Interviewer: This site on a protein tyrosine phosphatase mixes aromatic and acidic loop residues with a helix bearing arginines. How does one minibinder accommodate rings and both kinds of charge?

The target is: MKKIIFVCLGNICRSPMAEFVMKDLLEKEGREGEFKISSAGTSGEHNGESMHQGTKNKLNAKNIKAKNFTSKKLTQKMCDENELIIVMDSMNLRNVKRCYQNVELKLKKMTDFAKNLGYDEVPDPWYSGDFDETYEIISCACKNLIKEL

The starting binder is: MEAVLKAMAIEDEKERKAFIKENKEELVKEVIENAAFAIRVQLFYKGSEEAIVMKLVFQEVYVNYDDKEQKKQFWKNSKPGREEYNDYFFKNGV

In silico complex, binder last:
């Protein structure tokens, strides 16, 4: 069983969206039993909170189920247990490298799997308000990631 | 930030959105130029009425960008503010 964790700052917008988009795609391909997909934040600011309403609304609009989610801060144990740590932006990348050990070979950027879209980073809809833009990048990246697994 | 301040002063959401659409060119320029400042306001004045309203104005302007290049410039200009926000947490909350 391969373990993959998506990481953003607060674990309420981008990384929960990636988690449930990825779970949905794997389920539709009958591969959900091969993987354990999770998400966490580089900040614990939102620990215990549900995902952002904009993320919930976007997932619902795509008929993607997202039950039993609560925000959590990334831990060293999570870094050790997961084979891939996929970050949303350069700040996430810097924070994970700075705060956790034995992560360098596991780290990838989400946009590494969506190079055709021309984004270096996944825009943070907490600031932009644009959950559609963020979803397009994340869904494209997840589809391409699955092809490499 | 003259047009942004005018938009922030409009209390009615529908009227504010209409003002933003009507003054799109000026507002897009101001928002892109001040992207880092808006994030600093979120850091230092978190939860204040001004920070909340400024974020709403910036988000509405972002929806009205003409192309991907304006979005790229916004994110590029926002980076110093995002770095300051990020570093504040690790100096004071880690």
């Amino acid at each position: 069983m391969k373990k993959i964790i998506f990481v953003c700052l607060g674990n309420i917008c981008r990384s929960p969206m990636a988690e449930f988009v990825m779970k949905d795609l794997l389920e539709k391909e009958g591969r959900e039993g091969e993987f354990k997909i999770s998400s966490a934040g580089t900040s614990g600011e939102h620990n215990g909170e549900s995902m952002h309403q904009g993320t919930k609304n976007k997932l619902n609009a795509k008929n993607i189920k997202a039950k039993n989610f609560t925000s959590k801060k990334l831990t060293q144990k999570m870094c050790d247990e997961n084979e891939l740590i996929i970050v949303m932006d350069s700040m996430n990348l810097r924070n994970v490298k700075r705060c956790y050990q034995n992560v360098e070979l596991k780290l990838k950027k989400m946009t590494d799997f969506a190079k055709n879209l021309g984004y270096d980073e996944v825009p943070d809809p907490w600031y932009s308000g644009d959950f559609d833009e963020t979803y397009e990048i994340i869904s494209c990246a997840c589809k391409n990631l699955i092809k490499e697994l | 930030m003259e047009a942004v301040l005018k938009a922030m002063a409009i209390e009615d959401e529908k009227e504010r959105k209409a003002f933003i659409k009507e003054n799109k060119e000026e507002l897009v320029k101001e928002v892109i130029e001040n992207a880092a400042f808006a994030i600093r306001v979120q850091l230092f004045y978190k939860g204040s009425e001004e920070a909340i309203v400024m974020k709403l104005v910036f988000q509405e302007v972002y929806v009205n960008y003409d192309d991907k290049e304006q979005k790229k410039q916004f994110w590029k200009n926002s980076k110093p503010g995002r770095e300051e926000y990020n570093d504040y947490f690790f100096k004071n909350g880690v």

Designer: We can compare each mutant with the parent, the best design up to that point. Structures and outcomes alike are model predictions, so experiments might show different effects on binding.

Interviewer: What happens with K68Q and D87R, both in binder helix 4?

Designer: The mutant ranks far lower. In the parent, K68 hydrogen-bonds to the target's L117 backbone, and D87 pairs with target R94 and R98. An arginine facing those two plausibly repels them, but the mutant cannot be placed reliably, and the two edits cannot be separated.

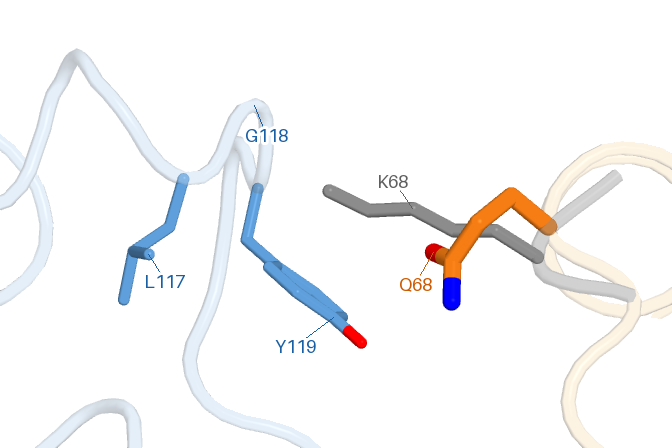
K68Q is laid onto the parent's pose near target L117, G118 and Y119, with the old side chain gray, the new one orange and the target blue. Throughout, dashed lines are the polar contacts of just the one model drawn; the description keeps to bonds found in a majority of the models.

Interviewer: And Q59R in helix 3, with E83D in helix 4?

Designer: The modelled interface deteriorates. R59 adds a hydrogen bond to the target's Y127 backbone, and D83 gains a salt bridge with target R94. However, binder K55 loses its bond to target W126, and binder W75 leaves target S128. The new contacts may come at their neighbours' expense.

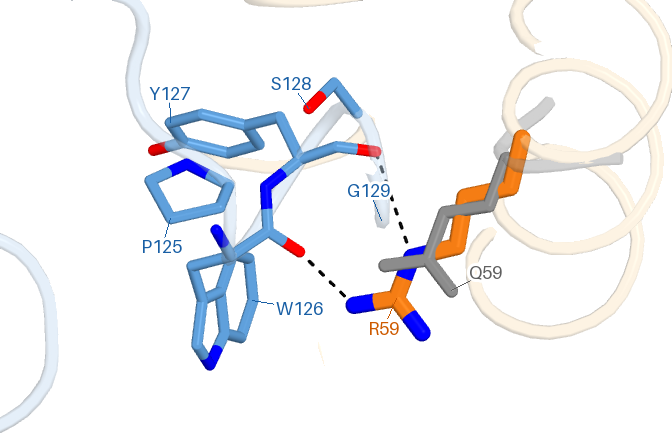
Q59R is shown beside the target loop from P125 to G129.

Interviewer: What about A38Y in helix 2?

Designer: It ranks far higher and becomes the parent. Alanine makes no lasting contact, whereas tyrosine lies against target Y127 and hydrogen-bonds to its backbone. Binder Q42 also settles against that residue. The larger side chain probably fills unused space while supplying a polar anchor.

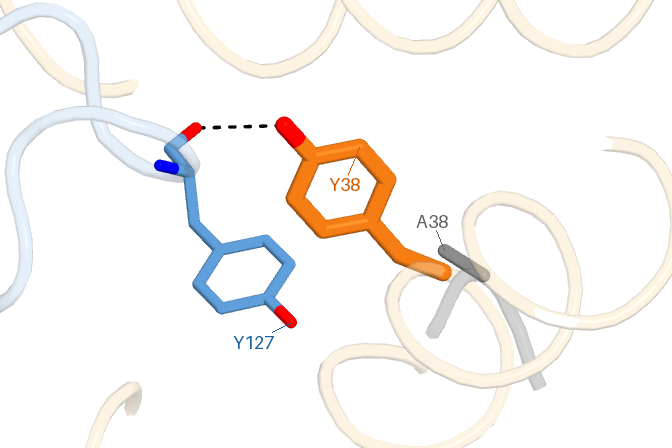
A38Y is shown with target Y127.

Interviewer: How does Y62F in helix 3 fare?

Designer: It ranks lower. The ring still rests on target S128 and D130, but contact with target E133, including a hydrogen bond, disappears. Since the edit removes only a hydroxyl, that bond appears useful.

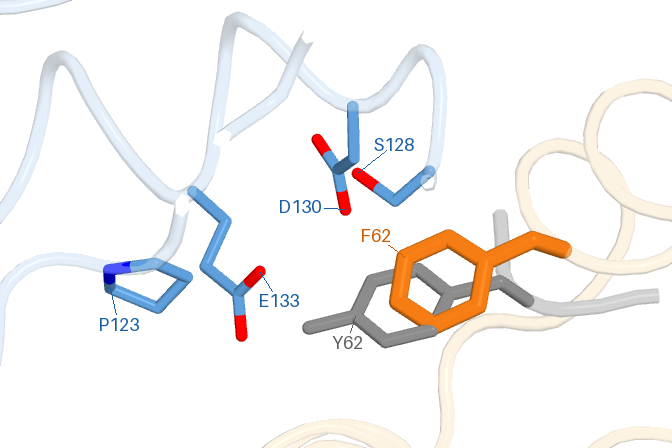
Y62F appears among target P123, S128, D130 and E133.

Interviewer: And W75R in helix 4?

Designer: The modelled interface deteriorates. Arginine keeps contact with target P123, reaches Y119 and forms a salt bridge with E133, but no longer covers D124, Y127 and S128. A charge pair seems a poor exchange for tryptophan's broad, flat surface.

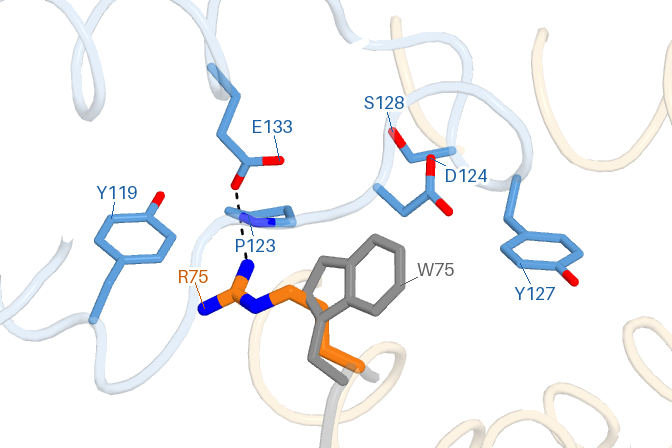
W75R is drawn with target Y119, P123, D124, Y127, S128 and E133.

Interviewer: Suppose Y62Q comes with F89H in helix 4.

Designer: That mutant ranks far lower. Glutamine stays against target S128 and D130 but loses E133. Binder position 89 only grazes target S43 with either side chain. This points toward the tyrosine's loss, though the pair alone cannot establish it.

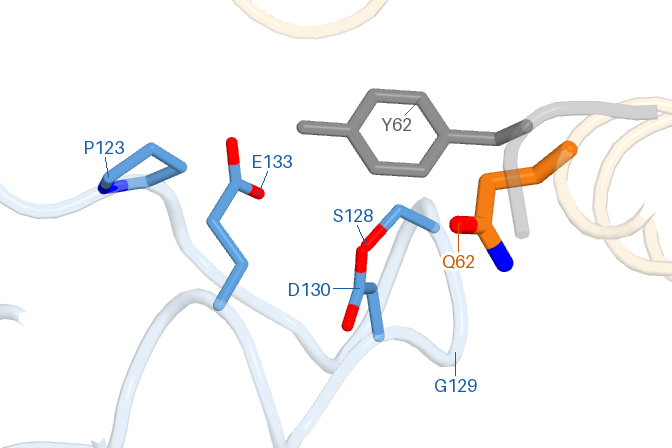
Y62Q is shown near target S128, G129, D130 and E133.

Interviewer: What does L43S do in helix 2?

Designer: The modelled interface improves, and the edit carries forward. Leucine has no steady partner, while serine hydrogen-bonds to target Y127, suggesting that a small polar group suits this spot. Binder K55 and Y85 also gain hydrogen bonds, to the target's W126 backbone and E45 respectively.

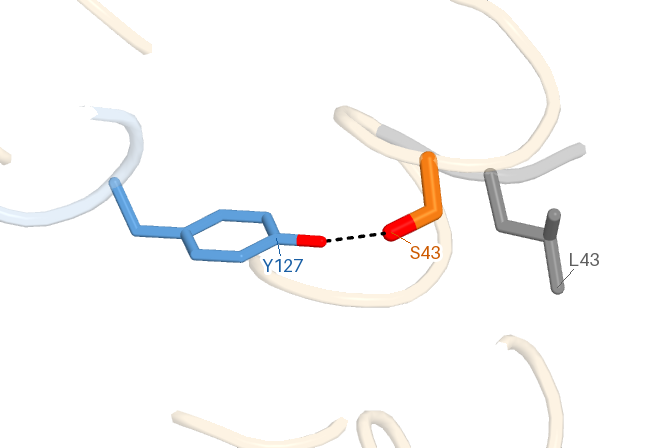
L43S appears beside target Y127.

Interviewer: And Q59N in helix 3?

Designer: The ranking is essentially unchanged, so the parent stays. The shorter amide still touches target S128, but gives up G129 and the hydrogen bond to the W126 backbone. Those contacts apparently add little here.

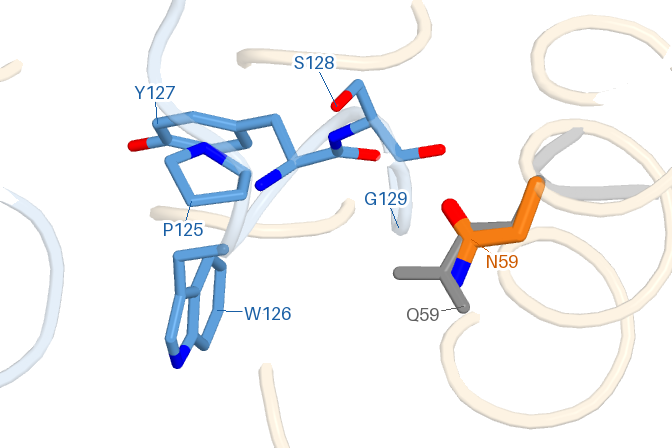
Q59N is drawn alongside target P125 through G129.

Interviewer: What about Y62Q alone?

Designer: It ranks far lower. Of tyrosine's target partners, S128, D130 and E133, only S128 remains, and binder Q59, V63 and K72 lose contacts too. Taken with the milder setback from phenylalanine, this suggests that both ring and hydroxyl contribute.

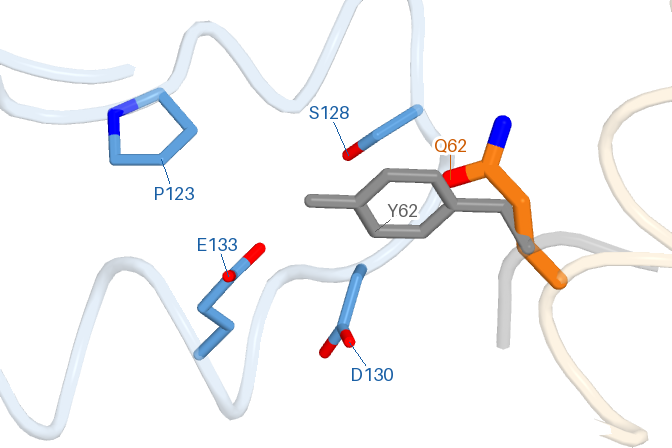
Y62Q is shown with target P123, S128, D130 and E133.

Interviewer: How about I39Y in helix 2 with N86D in helix 4?

Designer: The pair ranks higher, and both edits enter the parent. Y39 rests on target Y127, as isoleucine does. D86 retains asparagine's contacts with target M91 and N95, adding salt bridges to R94 and R98 and a hydrogen bond from its own backbone to R98. Matching charges is a plausible explanation, but either edit could be responsible.

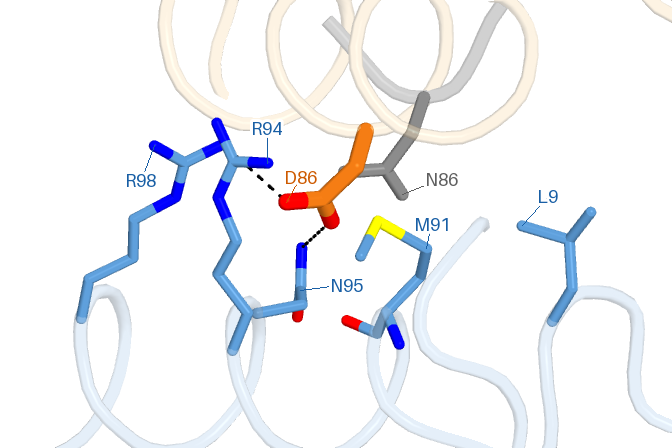
N86D appears with target M91, R94, N95 and R98.

Interviewer: And next door, D87H?

Designer: The modelled interface deteriorates. Aspartate's salt bridges to target R94 and R98 vanish, and the mostly neutral histidine finds no stable partner. Those arginines seem to favor a second acid even with binder D86 present.

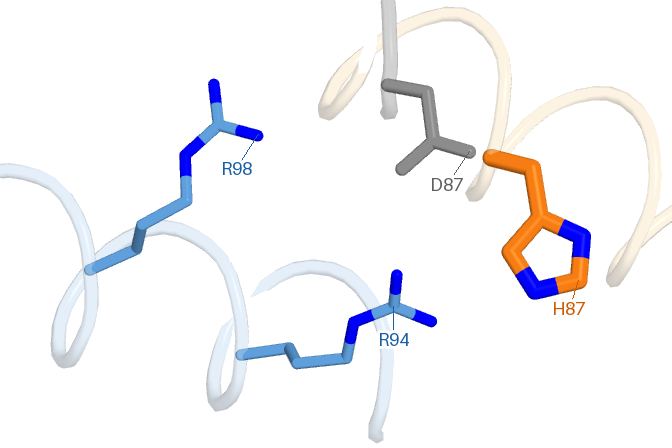
D87H is drawn with target R94 and R98.

Interviewer: What comes of K55R in helix 3?

Designer: It ranks about level and is not kept. Arginine still leans on target W126 but lacks lysine's hydrogen bond to that residue's backbone, so the bond looks dispensable.

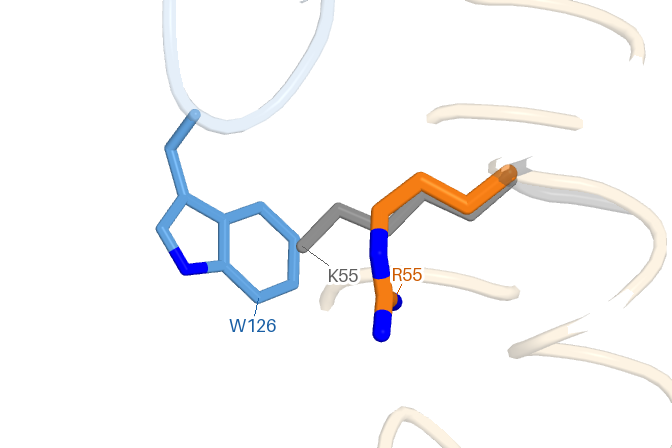
K55R is shown beside target W126.

Interviewer: And R82K with F90Y, both in helix 4?

Designer: The modelled interface deteriorates sharply. R82 touches target M91 and pairs with E121, whereas lysine sits by target R94, positive against positive. Y90 gains a hydrogen bond to target R98 but loses phenylalanine's contact with C99. Binder Y85 also loses contacts. Either edit could do the damage, conservative as both look.

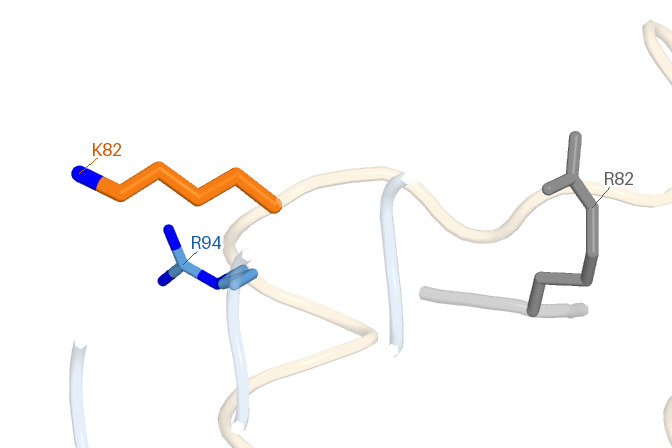
R82K appears near target R94, with the parent laid onto the mutant's pose.

Interviewer: What about K79G in helix 4 with V94L at the binder's tail?

Designer: This mutant ranks far lower. Both original residues only brush the target. The G79 backbone now bonds to target R94, and the leucine skims target L9 and M91. The whole pose shifts, and binder Y38 and S43 lose their hydrogen bonds to target Y127. Glycine may loosen the helix, though the cause of the shift is uncertain.

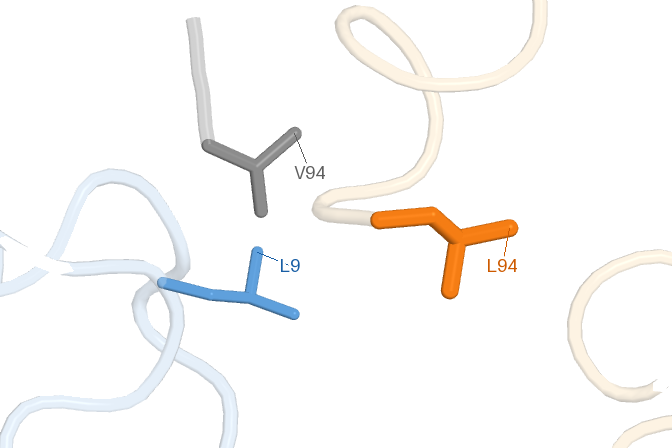
V94L is shown near target L9, with the parent laid onto the mutant's pose.

Interviewer: How do Y39M and D87A fare together?

Designer: They rank far lower. Methionine maintains contact with target Y127, but alanine cannot pair with target R94 and R98, and binder D86 loses its bond to target N95. Losing the acid probably hurts, as with D87H, although removing the ring may add to the cost.

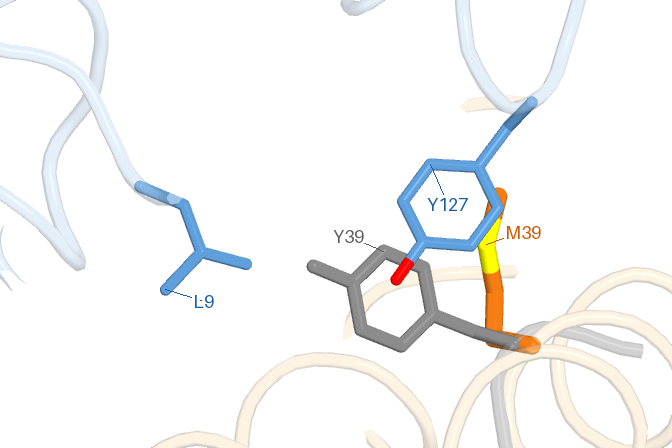
Y39M is drawn with target L9 and Y127.

Interviewer: And Y85L in helix 4?

Designer: The ranking hardly moves, and the parent stays. Tyrosine touches target L9 and hydrogen-bonds to E45, while leucine scarcely reaches L9 and Y127. A new bond from the binder's V94 backbone to target K73 might compensate.

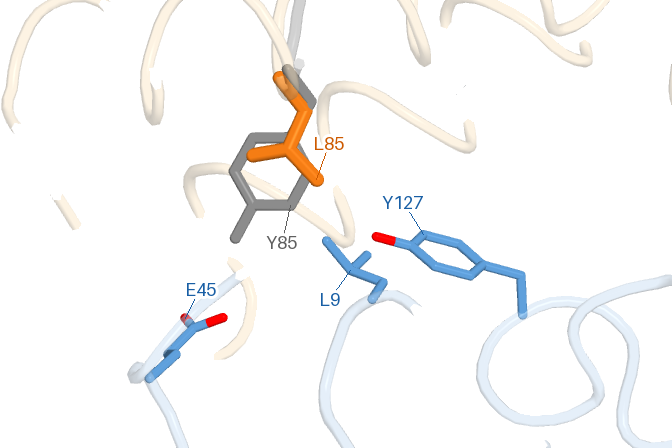
Y85L appears among target L9, E45 and Y127.

Interviewer: What does Q42H do in helix 2?

Designer: It ranks lower. Glutamine lies against both target W126 and Y127, histidine only against Y127. Binder Y38 also loses its hold on Y127, and new contacts there from binder Y39, F58 and Q59 apparently fail to make up for it.

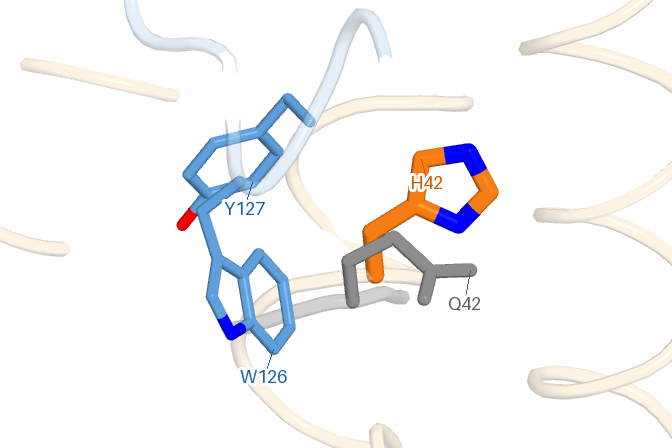
Q42H is shown with target W126 and Y127.

Interviewer: Which design comes out best overall?

Designer: The one carrying A38Y, I39Y, L43S and N86D. It ranks far higher than the start, and its interface is predicted with confidence.

Its sequence is: MEAVLKAMAIEDEKERKAFIKENKEELVKEVIENAAFYYRVQSFYKGSEEAIVMKLVFQEVYVNYDDKEQKKQFWKNSKPGREEYDDYFFKNGV

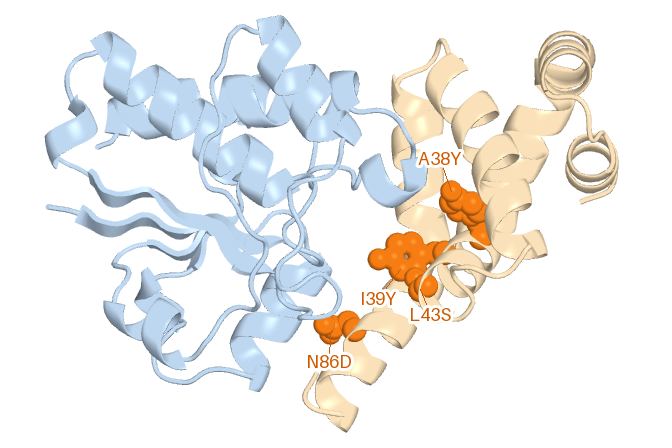
The final complex shows the target in pale blue and the binder in pale orange, with side chains that differ from the start as orange spheres.

Interviewer: So what does this target want from a binder?

Designer: The predictions favor surrounding target Y127 with rings and polar groups: binder tyrosine at 38, glutamine at 42 and serine at 43. Tyrosine fits at 39, though its separate contribution is unknown. Along the same target loop, they favor binder tryptophan at 75 for its broad surface, and tyrosine at 62, whose hydroxyl reaches target E133.

Opposite target R94 and R98, they favor aspartates at binder 86 and 87, with clearer evidence for 87. Binder R82 and F90 are best retained, although their evidence comes from a paired edit. Binder positions 55, 59 and 85 each tolerate the substitution seen alone. The predictions argue against removing the acid at 87, stripping the rings from 62 or 75, or gaining contacts at the price of dislodging binder Y38.